The target is the sulfur carrier subunit of molybdopterin synthase from Xanthomonadales. Its site is a patch of mostly strands and loops, with exposed hydrophobic side chains flanked by charged ones.

Target sequence: MSVTVTVLYFASLREAAGIEREQVQTAAADLRALYAELDARHGLRWPSQRLRVAVDGAFVGWDDALREGSEVVFIPPVSGG

Starting minibinder, 67 residues: QNKKAARLAVLIIQLARENGWSKDDTHNQLSNVRGLSGEMQRKIAKLKDAKTDAEMNAILDELVALA

Predicted complex (target, then binder):
């Protein structure tokens, strides 16, 4: 079973992906699996442990399930290397 | 709807304060948010003119209040 979400890439993730946002149809069970899929696709710079994730304007957990039509934002650290 | 955009702007402001982002970094991240009101966009642009942390934080407080 798959859902479609909109993914927004901020800062260095946007640079790595080459796009600000995209619609993604995915069978990922949770946000961690979604990020792994997108990392494999785009070669994103950060492991998920270094990021914050938000859905529809609220911080969520990496093990939370995806919802059809939601807006997922990955926010990398600004000053941490 | 613009409520999602406003909530995302508030989250970015929260991260900026928690992590000590510069005004330029904060401005750049807030500029990623699409769908904000013209009033919010004008206040985000004013971040470039802030000369102190106190001025930056005052602008951020105003943005949170508008959201």
């Amino acid at each position: 079973m798959s859902v479609t979400v909109t993914v927004l890439y901020f800062a260095s993730l946007r640079e790595a992906a080459g796009i600000e946002r995209e619609q993604v149809q995915t069978a990922a069970a949770d946000l961690r699996a979604l990020y792994a899929e997108l990392d494999a696709r785009h070669g994103l710079r950060w492991p998920s442990q270094r990021l914050r994730v938000a859905v529809d304007g609220a911080f969520v957990g990496w093990d939370d399930a995806l919802r059809e039509g939601s807006e997922v934002v990955f926010i990398p650290p600004v000053s941490g290397g | 709807q613009n409520k999602k955009a406003a909530r995302l702007a508030v989250l970015i402001i929260q991260l900026a304060r928690e992590n000590g982002w510069s005004k330029d970094d904060t401005h750049n991240q807030l500029s990623n948010v699409r769908g904000l009101s013209g009033e919010m966009q004008r206040k985000i642009a004013k971040l470039k003119d802030a000369k102190t942390d106190a001025e930056m934080n005052a602008i951020l407080d105003e943005l949170v209040a508008l959201a």

All structures and binding effects here come from computation, not experiment. Target residues are labelled as such, and all others are the binder's. At the start, helix 1 lays L8, L11, I12 and L15 across a surface that includes target F10, F59 and I75, while helix 2 reaches target F10, R14 and V78.

## Variant 1

Is N32Q predicted to strengthen or weaken binding? Neither; predicted binding stays about the same. In helix 2, N32 rests on target F10 and hydrogen-bonds to target R14. The longer glutamine touches both but loses the hydrogen bond, perhaps an even trade. The start remains the running best.

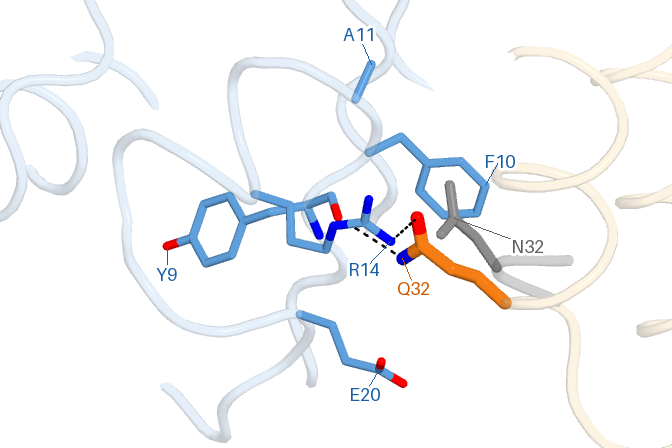
N32Q, with the old side chain gray, the new one orange, and target residues including F10 and R14 blue. Each close-up shows one of several predicted models, with close polar atoms joined by dashes; the text follows the consensus of the predictions, so the two can differ.

## Variant 2

Does N28I improve or worsen binding? It greatly improves predicted binding. N28, in helix 2, has no stable contact, whereas isoleucine meets target V78. Elsewhere, I12 gains target I75, N32 gains target A11, and Q29 hydrogen-bonds to the backbone of target P76. Pairing two hydrophobic side chains probably settles the helix against this target loop. This variant becomes the running best.

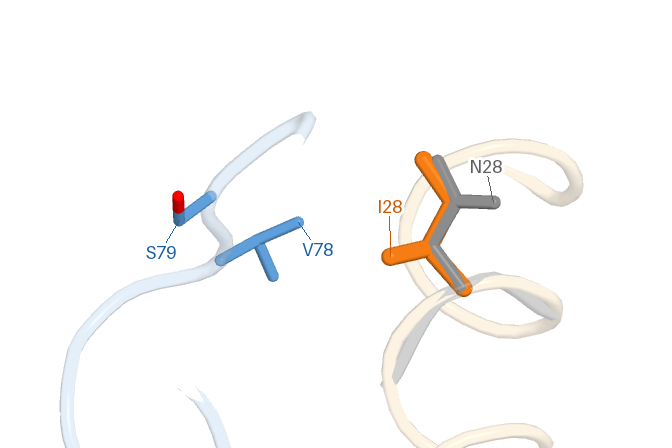
N28I beside target V78 and S79.

## Variant 3

With I28 in place, does N32Q hurt or help? It hurts predicted binding badly. Glutamine keeps target F10, touches target R14 and hydrogen-bonds to the backbone of target A11, but I28 loses target V78 and I12 loses target I75. Here, fitting the longer side chain seems to undo part of what N28I achieves.

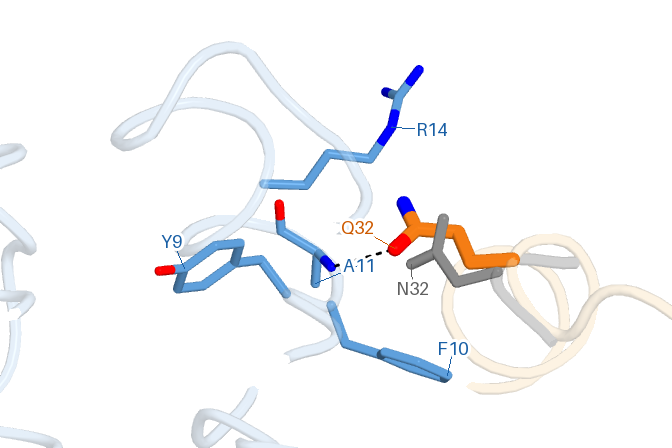
N32Q among target Y9, F10, A11 and R14.

## Variant 4

Is V10I/N32D/M56R expected to strengthen or weaken binding? It is predicted to weaken it greatly, leaving no reliable bound arrangement. V10 in helix 1 and M56 in helix 4 have no lasting target contacts to lose. Suspicion therefore falls on D32, which would put a charge against nonpolar target F10 and A11, though this variant does not isolate it.

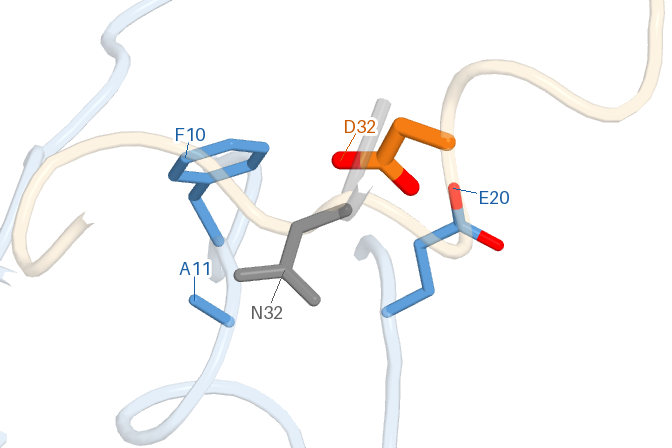
N32D overlaid on the earlier pose, near target F10, A11 and E20.

## Variant 5

Can you tell whether I28D/Q29L/L30V improves or worsens binding? It sharply worsens predicted binding. In helix 2, D28 gives up target V78 and only grazes target A11. L29 touches target F10 and V78 but loses the hydrogen bond to target P76, while position 30 stays out of contact. Losing a hydrophobic contact and a polar anchor together is a plausible cause.

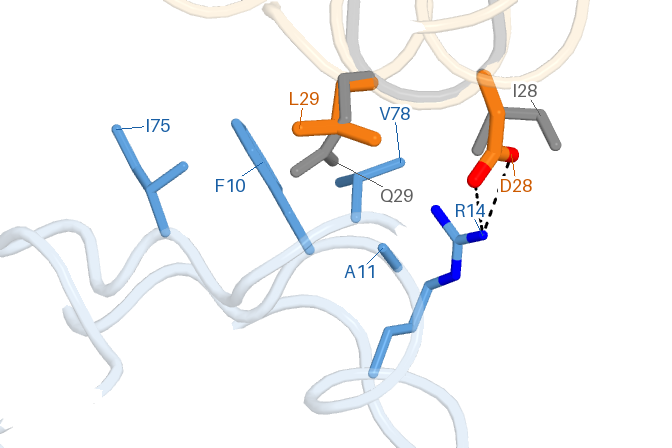
I28D and Q29L near target F10, A11 and V78.

## Variant 6

Would I12W/D25Y/I28W hurt or help? It hurts modelled binding severely. W12 keeps target F10 but trades target I75 for target V73. Y25 and W28 both leave target V78, the latter for target R14. The binder shifts, breaking contacts made by L8, L15 and Q29, which suggests that three large rings together do not fit the original arrangement.

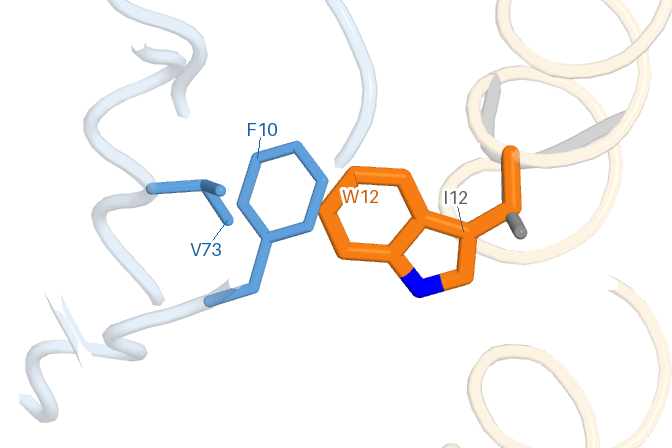
I12W beside target F10 and V73.

## Variant 7

Is L11I/I28L/R34D predicted to strengthen or weaken binding? It is predicted to weaken it greatly, and the binder cannot be placed with confidence. The replacements reshape the side chains lying on target G57 and F59 (L11) and target V78 (I28). Loop residue R34 also turns from a salt-bridge partner of target E20 into a like charge. Any of these could contribute.

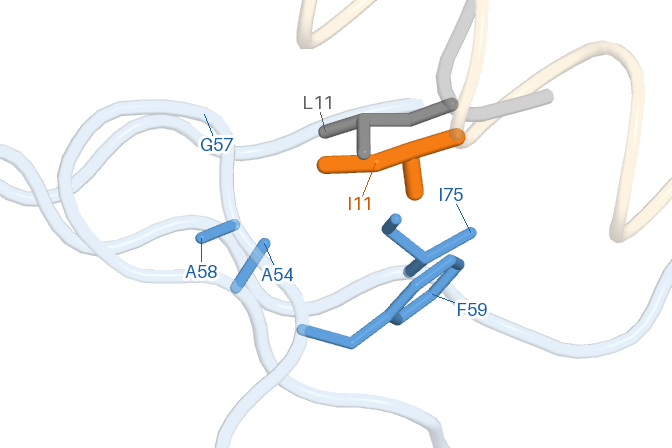
L11I with target A54, G57, F59 and I75.

## Variant 8

Does D25T/N32E/R34K improve or worsen binding? Predicted binding is far worse, with no trustworthy model of the complex. In the running best, D25 touches target V78, N32 lies on target F10 and A11, and R34 pairs with target E20. Lysine preserves the positive charge, so the new acid at 32 is a likelier culprit, though an unproven one.

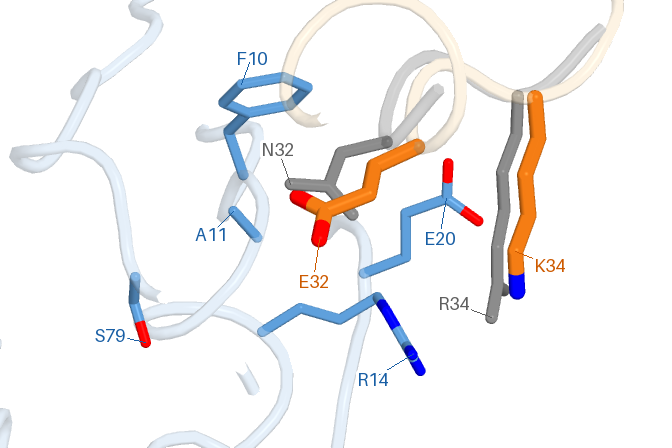
N32E and R34K overlaid on the earlier pose, near target F10, R14 and E20.

## Variant 9

Does Q1S/K4R/N32Q hurt or help? It helps predicted binding. Position 1 makes no stable contact either way. In helix 1, K4 merely sits near the like charge of target R21. R4 is still near that charge, but lies against target L8, R21 and E71 and forms a salt bridge with the glutamate, as R7 now does too. Q32 keeps target F10 and A11 and adds a backbone hydrogen bond with target R14.

Arginine's broad, charged tip may drive the gain, since N32Q alone has not helped, but its share is not isolated. All three replacements join the running best.

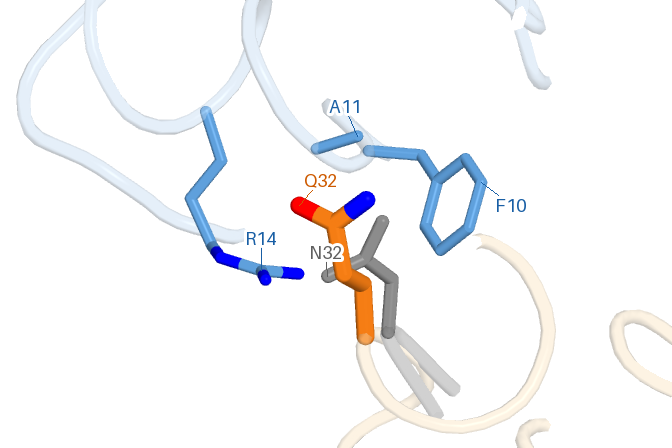
N32Q beside target F10, A11 and R14.

## Variant 10

Is L8I/L11I/Q29L expected to strengthen or weaken binding? It is expected to weaken it. I8 exchanges target F10 and I75 for target V73, I11 loses target A54, A58 and I75, and L29 drops the hydrogen bond to target P76. Isoleucine branches nearer the backbone than leucine and may cover this surface less well, although the lost bond could also matter.

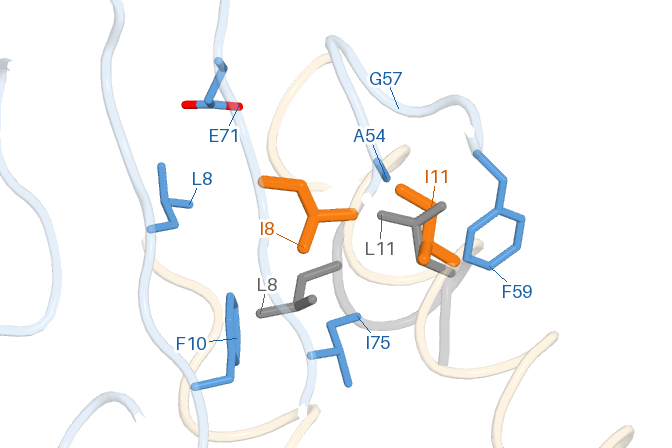
L8I and L11I with target F10, A54, F59 and I75.

## Variant 11

Can you tell whether L11H/L15E/V33A improves or worsens binding? It greatly worsens predicted binding, and no dependable pose emerges. L11 and L15 both cover target F59 and I75, while loop residue V33 touches target F10. Making two of them polar and shrinking the third probably strips away much of the hydrophobic interface.

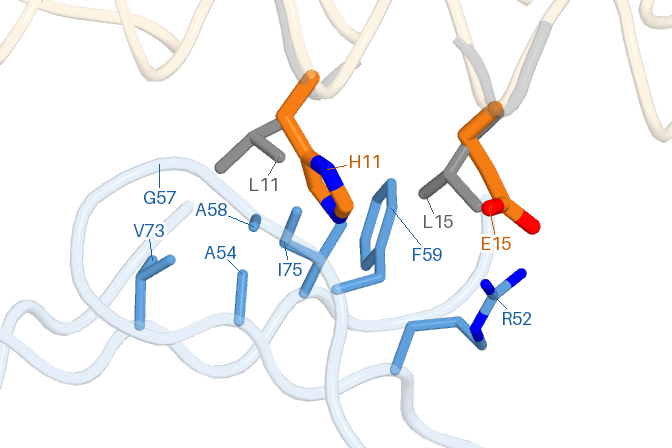
L11H and L15E overlaid on the earlier pose, near target R52, F59 and I75.

## Variant 12

Would S1P/L11I/Q29F hurt or help? It hurts computed binding. Position 1 remains uninvolved. F29 spreads over target F10, A11, I75, P76 and V78 but sacrifices glutamine's hydrogen bond. I11 again reaches only target G57 and F59, and R4 leaves target L8 and R21 for target D56. The ring's broader contact apparently does not offset these losses.

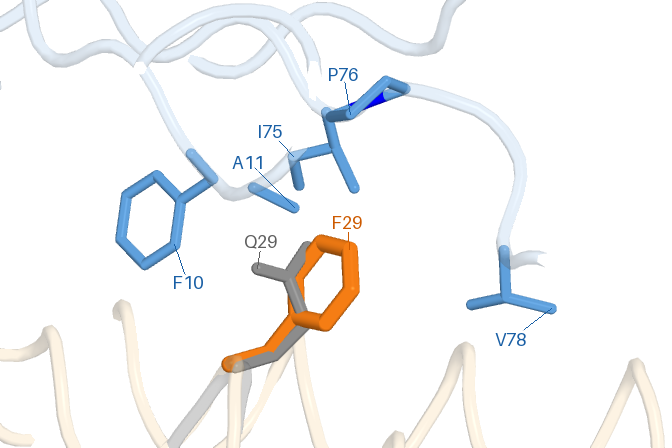
Q29F among target F10, I75, P76 and V78.

## Variant 13

Is Q32D predicted to strengthen or weaken binding? It is predicted to weaken it greatly. This replacement alone leaves the binder without a credible pose. Neutral glutamine lies on target F10 and A11, where a carboxylate would probably be costly to remove from water, even with target R14 nearby. That reading also fits variants 4 and 8.

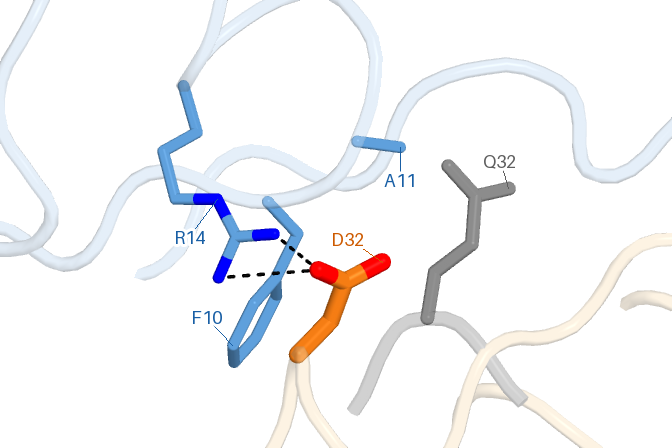
Q32D with target F10, A11 and R14.

## Variant 14

Does I12L improve or worsen binding? It makes predicted binding far worse. I12 leans on target F10, whereas leucine touches target I75 instead, and R4 moves from target L8 and R21 to target D56. The two side chains are the same size, so shape seems to matter here.

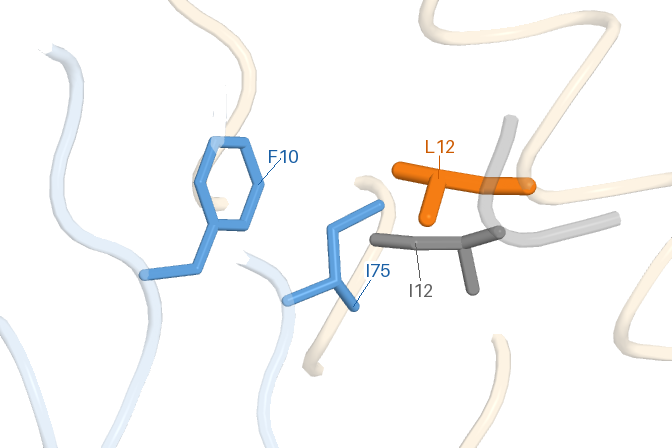
I12L beside target F10 and I75.

## Variant 15

Does V33Y hurt or help? It hurts predicted binding badly. Tyrosine still touches target F10, but R4 loses its packing against target R21, R7 its salt bridge to target E71, and L8 its contact with target I75. Accommodating the ring may nudge helix 1 out of place.

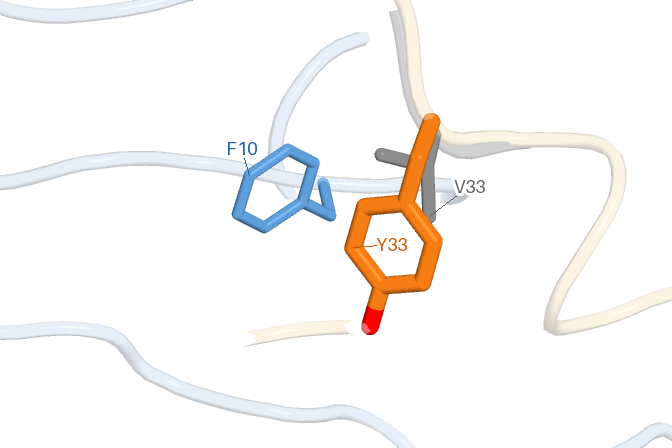
V33Y beside target F10.

## Variant 16

Is V33T expected to strengthen or weaken binding? It is expected to weaken it. Threonine resembles valine in shape but only brushes target F10, and a new contact between I12 and target I75 does not compensate. A hydroxyl presumably suits the aromatic ring less well than the methyl it replaces.

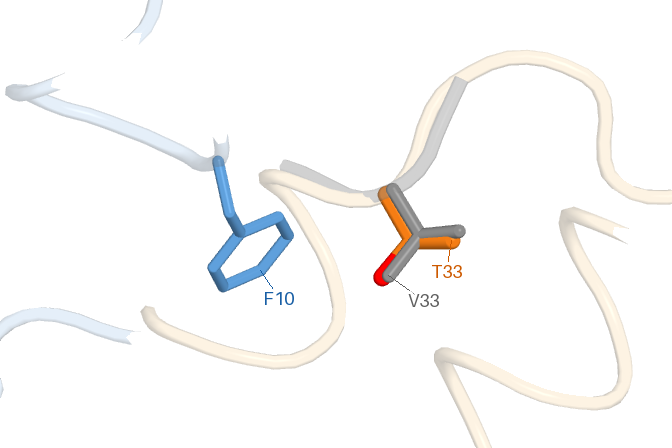
V33T beside target F10.

## What the predictions favor

The best design overall is variant 9, which carries Q1S/K4R/N28I/N32Q. It has a confidently modelled interface and is predicted to bind far better than the start.

Its sequence: SNKRAARLAVLIIQLARENGWSKDDTHIQLSQVRGLSGEMQRKIAKLKDAKTDAEMNAILDELVALA

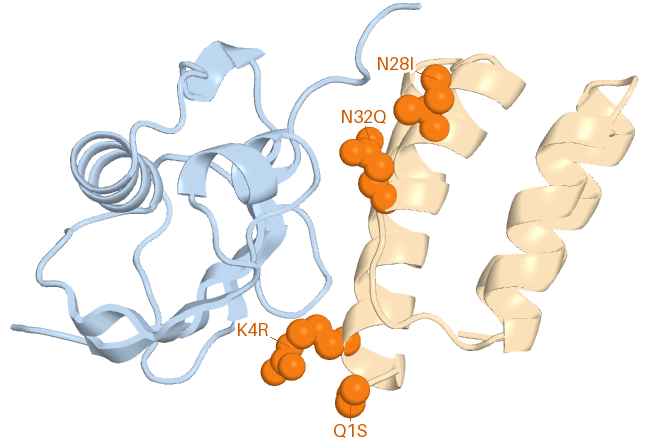
The final complex, with the target pale blue, the binder pale orange and the side chains changed by Q1S/K4R/N28I/N32Q as orange spheres.

The predictions favor a closely fitted aliphatic core over target F10, F59 and I75: leucines at 8, 11 and 15, isoleucine at 12 and valine at 33. Beside target V78, which W21, D25 and Q29 touch, they favor isoleucine at 28. This is the clearest single gain, although I28 has no stable contact of its own in the final model.

Around that core, the favored design has neutral amides at 29 and 32, hydrogen-bonded to target P76 and R14. Its charges are complementary: R4 and R7 pair with target E71, R7 also with target D56, and E18 with target R52. Positions 7, 18 and 21 are never varied, so their roles rest on contacts alone.

Single replacements argue for avoiding an acid at 32, leucine at 12, and a bulky or polar side chain at 33. With less certainty, the combined ones argue against isoleucine at 11, polar residues in the core, several large rings at once, and giving up the hydrogen bond from Q29.